Engineer: The target is a Cupin 2 conserved barrel domain-containing protein from Actinomycetes: MTADSEADGALPRKLGNTAELTAAPIETADVAWKLELGDRHLDSNLIRLAPHGSIAAHTGGEVDVLVHVLAGSGTVGAESGDISVGAGDLLWLPRFSKRSFTAGEQGLSYLTVHTHREASLTIEPFDGDRGR

The starting nanobody, numbered sequentially along its chain, is: QVQLQESGGGLVQPGGSLRLSCAASGFTFSEWYMYWVRQAPEKGLEWVSTIDAVTLETDYKDSVKGRFTVSRDNAKNTLYLQMNSLKPEDAAQYYCATFIREGRKPIFYRGQGTQVTVSS

Here is the predicted structure of the unmutated complex.
Amino acid sequence: MTADSEADGALPRKLGNTAELTAAPIETADVAWKLELGDRHLDSNLIRLAPHGSIAAHTGGEVDVLVHVLAGSGTVGAESGDISVGAGDLLWLPRFSKRSFTAGEQGLSYLTVHTHREASLTIEPFDGDRGR
Amino acid sequence: QVQLQESGGGLVQPGGSLRLSCAASGFTFSEWYMYWVRQAPEKGLEWVSTIDAVTLETDYKDSVKGRFTVSRDNAKNTLYLQMNSLKPEDAAQYYCATFIREGRKPIFYRGQGTQVTVSS
Repeated sequence: MTADSEADGALPRKLGNTAELTAAPIETADVAWKLELGDRHLDSNLIRLAPHGSIAAHTGGEVDVLVHVLAGSGTVGAESGDISVGAGDLLWLPRFSKRSFTAGEQGLSYLTVHTHREASLTIEPFDGDRGR
Repeated sequence: QVQLQESGGGLVQPGGSLRLSCAASGFTFSEWYMYWVRQAPEKGLEWVSTIDAVTLETDYKDSVKGRFTVSRDNAKNTLYLQMNSLKPEDAAQYYCATFIREGRKPIFYRGQGTQVTVSS
């Protein structure tokens, strides 16, 4: 299967176009694209929320996340207070931070980038006194 | 207090399947990333899989991708790992785990584990 040999990540390649990946309408929310290359140091997802769609408050994992808003607008509920975002904005989500997302009238599309866990995850002793 | 209890381990032949479960209590399960990690005898702890609390986005160690499937039921406070096409190198004590942040300090929790043995 030729796609698997191209997906191994050994060669530079175009992964897609975000305008094309977000062209079709959605009903609520989806992951429009996800980085699937093997043997990689980064993970990335393209997330879409329909108008007024939301992701409930939750705490992120053990990785920092960089977010780039591609289209639309919305509000990120954060420990520091609500953050208004729109197309072009960059957002920093530190590891273990609590956050929520609510899309505005135009919906919200954004790209996330963070370290791939196999490349970066360190497991410390399990006595409960250390973490990242 | 945080409690994580794994179950479902056992002895299988190569190519067999097992489904692990983890019952969680003492924290708001639906807020936290959950992890499967494993440890073979005299080896270090190895990350296997993770699942987001809300989006349910999953990730896997490359050597298990396509064979293992992590899932969660937030209503039942339960984490699962479906393991198919098991290989001898998958034999290990499997732990359900999480990081829970108190203030700015993340604390790692795991259960006592469940043993997976793969032998002919």

Analyst: Every structure here, like every gain, loss or tie in binding, is computed rather than measured.

Engineer: True or false: F to V at position 108 would boost the binder's affinity.

Analyst: False; predicted affinity goes down. This CDR3 phenylalanine rests against target F126, and with valine there is no reliable binding pose. Its short, branched side chain may lack the reach.

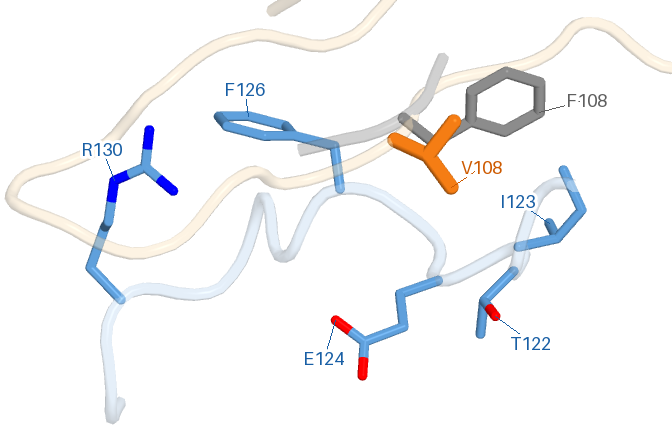
F to V at position 108 near target I123 and F126, with the old side chain gray, the new one orange and target residues blue. The close-ups each come from a single predicted structure, whose polar contacts are dashed; the text counts only contacts that most of the models share.

Engineer: Would F to L at position 108 disrupt binding?

Analyst: No, predicted binding looks undisturbed. Leucine still meets target F126, while contacts elsewhere come and go. A sufficiently long hydrophobic side chain seems to serve without a ring. The start remains the running best.

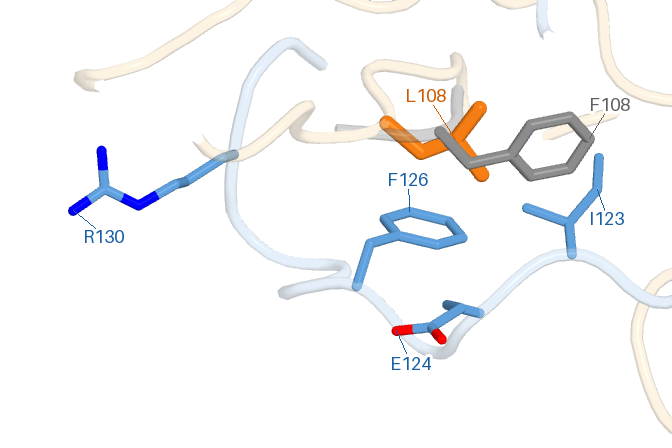
F to L at position 108, with target I123, E124 and F126.

Engineer: Take V to D at position 54, D to G at position 59 and F to R at position 108. Do they strengthen or weaken the complex?

Analyst: They are predicted to weaken it, and the pose becomes uncertain. In CDR2, V54 touches target I55, A56 and H58, while binder F108 touches target F126, so charges may suit both sites poorly. Any relief from removing binder D59 beside the negative target D43 is not enough.

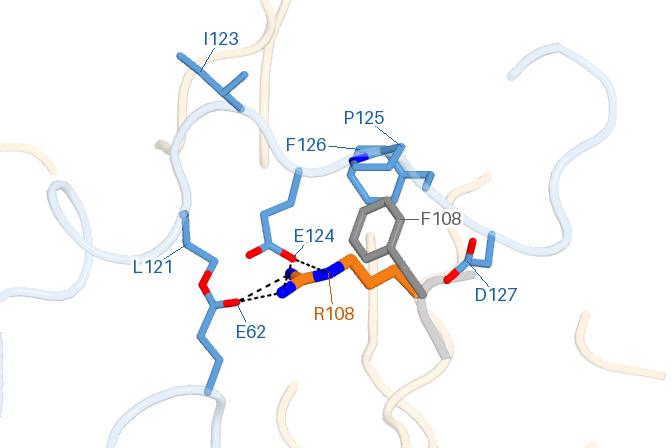
F to R at position 108, with target L121, I123 and F126.

Engineer: If we swap in F to L at position 99, does the binder hold on any differently?

Analyst: Yes, it is expected to lose much of its hold. F99 in CDR3 lies against target F96, and the leucine variant cannot be placed with confidence.

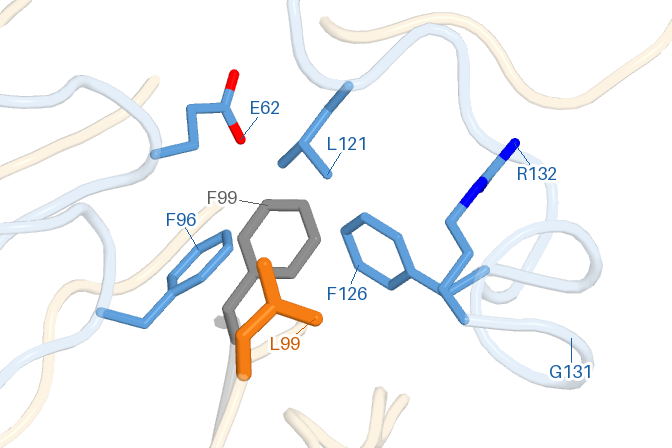
F to L at position 99, with target E62, F96 and L121.

Engineer: Could Y to N at position 33, T to Y at position 50 and P to K at position 106 weaken the interaction?

Analyst: Yes, a large loss is predicted, with no dependable pose. Y33 in CDR1 covers target G60 and G61 and hydrogen-bonds to target R117, which T50 in CDR2 also touches. P106 in CDR3 meets target F96 and R132. With all three replaced, none can be blamed alone.

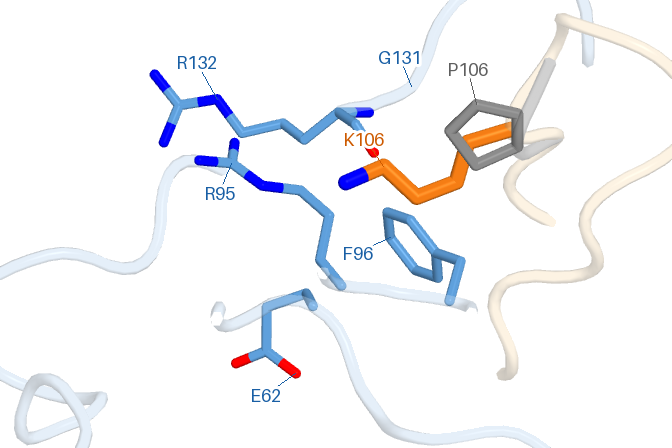
P to K at position 106, laid onto the earlier design's pose, with target F96 and R132.

Engineer: Does F to A at position 99 leave binding unchanged?

Analyst: Yes, predicted binding is about the same. Alanine still touches target F96 in a shifted pose. Binder Y35 loses a hydrogen bond to target E62, but binder Y33 gains a backbone bond to target T59, and binder I100 reaches target T59 and K98. That may compensate, though it leaves leucine's much poorer result unexplained. The start stays the running best.

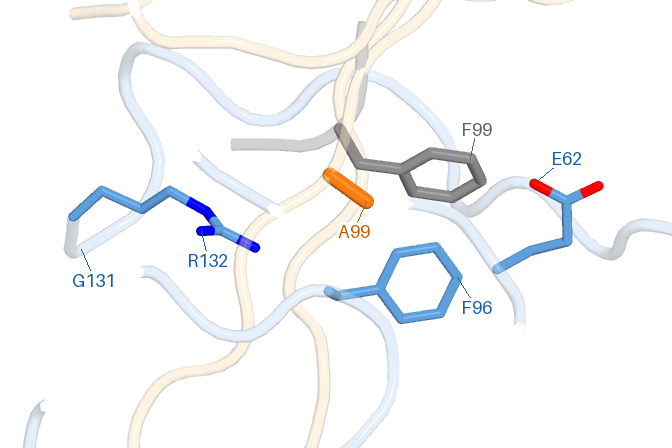
F to A at position 99, with target E62 and F96.

Engineer: True or false: Y to W at position 33 would boost affinity.

Analyst: False; computed affinity drops. The variant has no trustworthy pose. Tryptophan may be too bulky for tyrosine's place over target G60 and G61, beside R117.

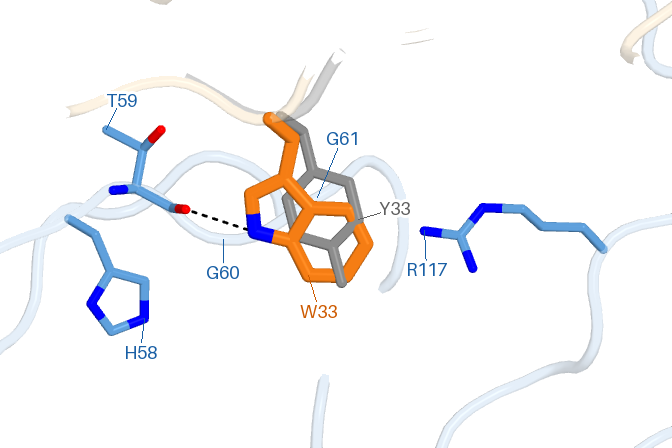
Y to W at position 33, with target G60, G61 and R117.

Engineer: Would P to V at position 106 disrupt binding?

Analyst: No, it enhances predicted binding. Proline touches target F96 and R132, while valine keeps only F96, and binder E31 gains a hydrogen bond to target T59. Removing proline's constraint may let CDR3 settle better while preserving hydrophobic contact. This becomes the running best.

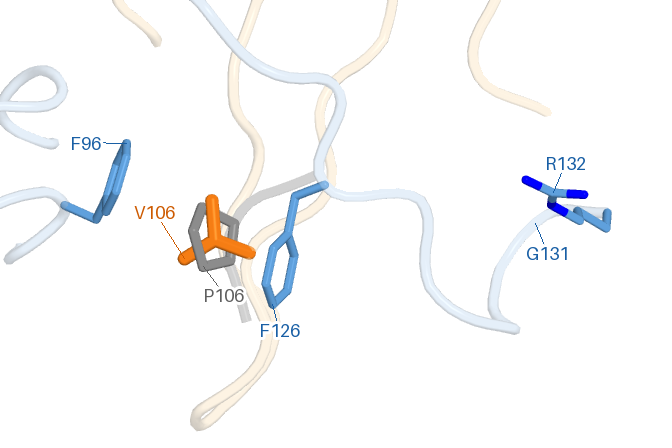
P to V at position 106, with target F96 and R132.

Engineer: Do E to N at position 57, F to W at position 99 and F to L at position 108 strengthen or weaken the complex?

Analyst: They strengthen it in the predictions. The pose shifts, and binder position 57 in CDR2 trades a salt bridge with target K34 for a hydrogen bond, joined by one from binder T58. Where binder F99 meets target F96 and I123, tryptophan spans E62, F96, L121 and F126. Binder position 108 loses its contact with target I123. The broader ring plausibly helps, but no mutation is isolated here. All three enter the running best.

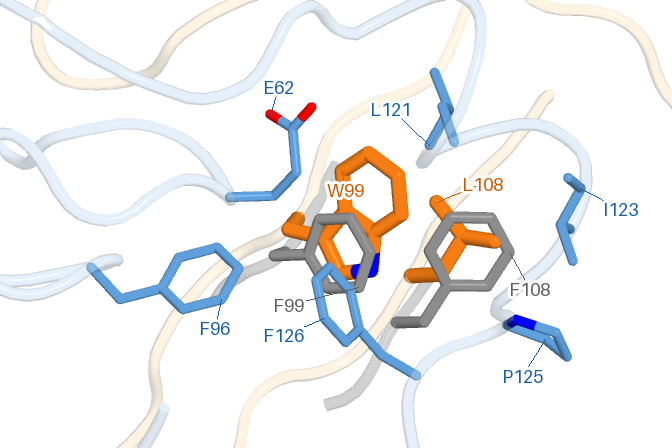
F to W at position 99 and F to L at position 108, with target E62, F96, L121 and F126.

Engineer: With W to L at position 99, does the binder hold on any differently?

Analyst: Yes, its modelled hold weakens. Leucine keeps target F96 but gives up E62, L121 and F126, and binder Y35 loses its hydrogen bond to the backbone of target E62. Tryptophan's breadth seems to matter in this pose, and it stays.

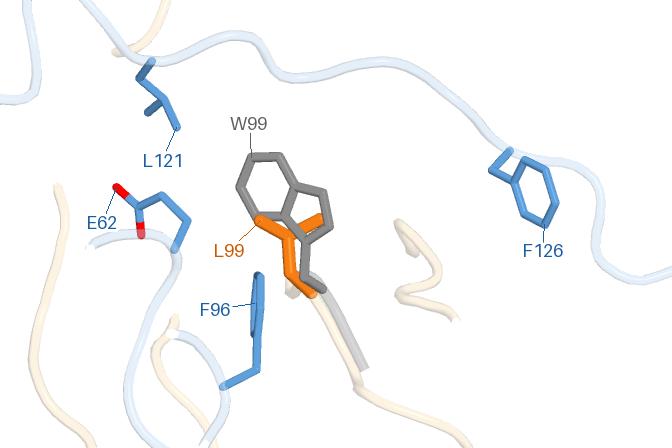
W to L at position 99, with target E62, F96, L121 and F126.

Engineer: Could K to Q at position 105 weaken the interaction?

Analyst: Unlikely; it is expected to stay similar. Neither residue at this CDR3 position makes lasting contact, so the charge appears dispensable. Binder Y35 loses its bond to the target E62 backbone, while binder L45 picks up target P125. The running best keeps lysine.

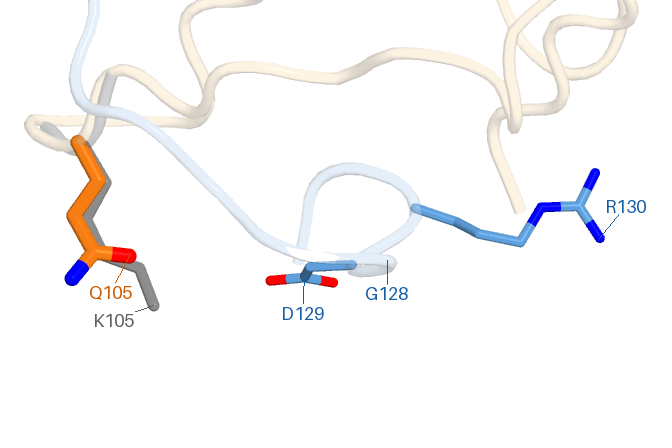
K to Q at position 105, with target G128, D129 and R130.

Engineer: Does Y to T at position 33 leave binding unchanged?

Analyst: No, predicted binding falls sharply. Tyrosine lies across target G60 and G61, whereas threonine only grazes target T59 and G61. Glycines expose backbone that a flat ring can cover, and threonine is probably too short to do so.

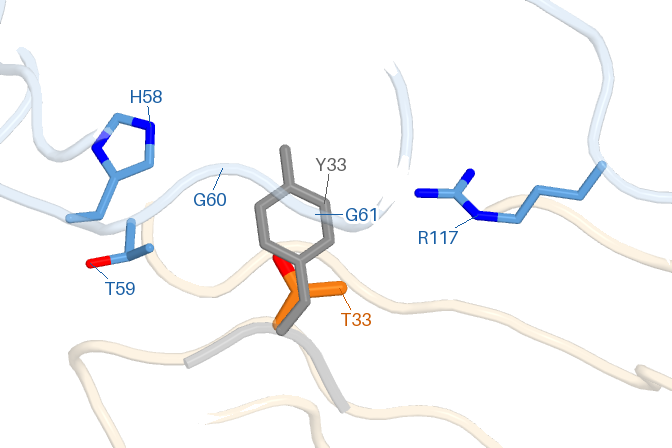
Y to T at position 33, with target T59, G60 and G61.

Engineer: True or false: Y to Q at position 33 would boost affinity.

Analyst: False; computed affinity goes down, though less than with threonine. Glutamine hydrogen-bonds to target R117 but leaves the glycines, and binder Y35 loses its bond to the target E62 backbone. A polar contact apparently cannot replace tyrosine's fit.

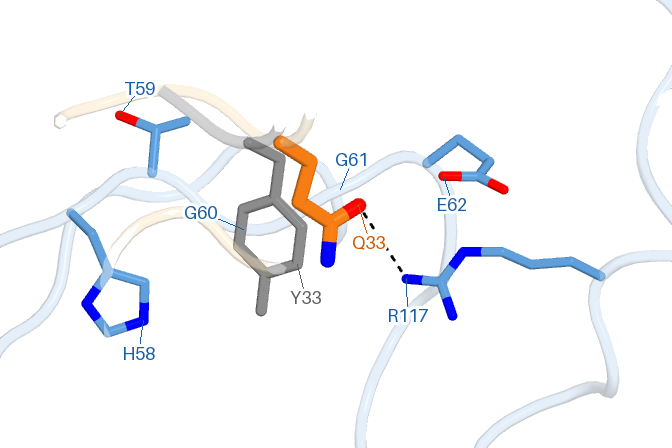
Y to Q at position 33, with target G60, G61 and R117.

Engineer: Would T to Q at position 50 disrupt binding?

Analyst: Yes, predicted binding is badly disrupted. Threonine sits against target R117. The longer glutamine may crowd that spot, but there is no credible pose to confirm it.

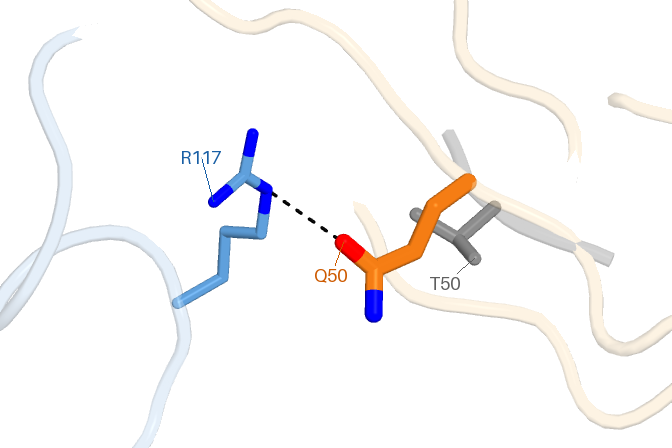
T to Q at position 50, with target R117.

Engineer: Do Y to W at position 35, W to V at position 99 and R to K at position 104 strengthen or weaken the complex?

Analyst: They are predicted to weaken it greatly, leaving the pose unresolved. Y35 in CDR1 hydrogen-bonds to both the backbone and side chain of target E62, and binder W99 covers the neighbouring hydrophobic patch. Those losses probably matter more than replacing R104 in CDR3, which only brushes target D129, though the effects cannot be separated.

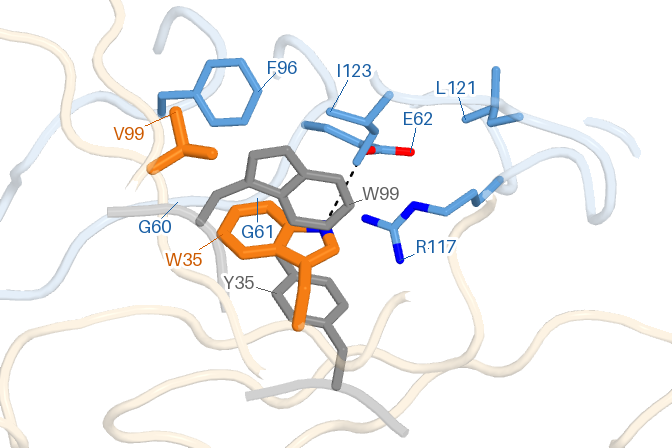
Y to W at position 35 and W to V at position 99, with target E62, F96 and L121.

Engineer: If we swap in T to S at position 55, does the binder hold on any differently?

Analyst: Yes, it is expected to hold on far better. This CDR2 threonine touches target I55, while serine has no stable contact. As the pose shifts, binder A53 takes over from V54 against target H58, and binder L56 gains target A29 and D30. Dropping a methyl group may let these neighbours seat more closely. This becomes the running best.

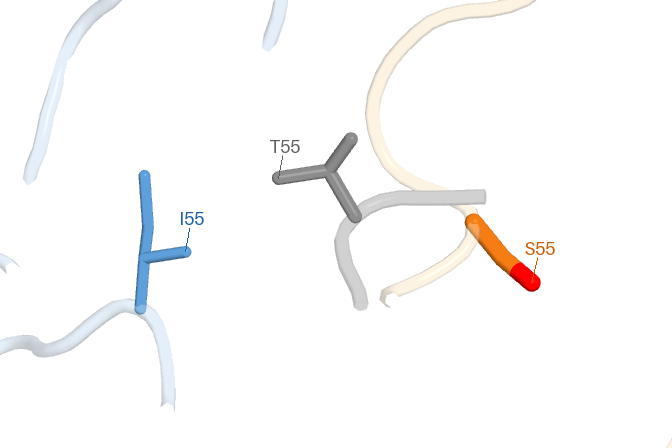
T to S at position 55, with target I55.

Engineer: Could L to F at position 56, N to E at position 57 and W to G at position 99 weaken the interaction?

Analyst: Yes, severe weakening is predicted. In a shifted pose, binder F56 gains target I47 but loses A29 and D30. Binder E57 leaves target K34, bonding to target H114 but approaching the negative D43. Glycine provides none of tryptophan's packing, and binder Y35 loses target E62 entirely. Any of these could contribute.

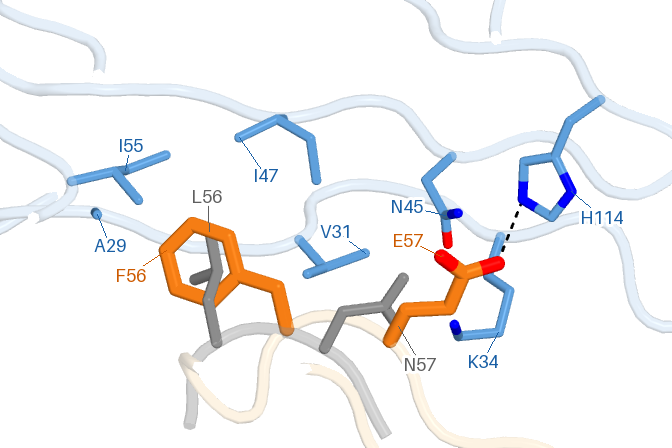
L to F at position 56 and N to E at position 57, with target V31, K34, I47 and H114.

Engineer: Does E to D at position 31 leave binding unchanged?

Analyst: Yes, essentially unchanged in the predictions. The shorter CDR1 residue loses contact with target H58 and a hydrogen bond to target T59, but keeps the backbone-to-backbone bond with T59, which may be what matters. The running best keeps glutamate.

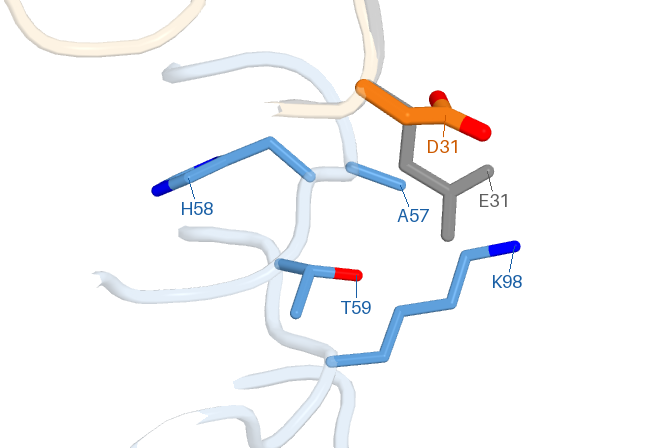
E to D at position 31, with target H58, T59 and K98.

Engineer: Which variant ranks highest overall?

Analyst: The one carrying T to S at position 55, E to N at position 57, F to W at position 99, P to V at position 106 and F to L at position 108. It has a confidently modelled interface and far better predicted binding than the start: QVQLQESGGGLVQPGGSLRLSCAASGFTFSEWYMYWVRQAPEKGLEWVSTIDAVSLNTDYKDSVKGRFTVSRDNAKNTLYLQMNSLKPEDAAQYYCATWIREGRKVILYRGQGTQVTVSS

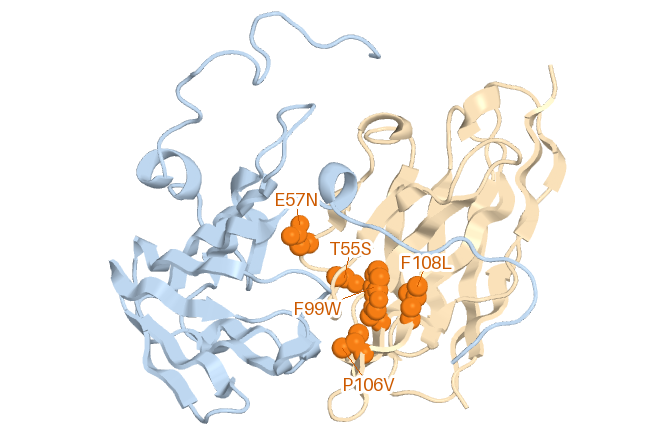
The whole final complex, with the target pale blue, the binder pale orange and side chains that differ from the start as orange spheres.

Engineer: What does this target want from a binder?

Analyst: The predictions favor tyrosine at binder position 33, over target G60 and G61, and preserving binder Y35's hydrogen bonding to target E62. They favor broad tryptophan at 99 against target E62, F96, L121 and I123, with valine at 106 also meeting F96.

In CDR2, they favor compact threonine at 50 beside target R117 and small serine at 55, with binder L56 against target A29, D30, V31 and I55. Polar N57 bonds to target K34, though its separate benefit is untested. Binder framework residues also contribute contacts, including W47 against target R117, E118 and L121, and K61 in a salt bridge with E118.

They tolerate aspartate at binder position 31, glutamine at 105 and leucine at 108. They disfavor tryptophan, threonine or glutamine at 33, glutamine at 50, valine at 108 and leucine at 99. Size alone is a poor guide at 99, since the starting design accommodates alanine there with a shift in pose.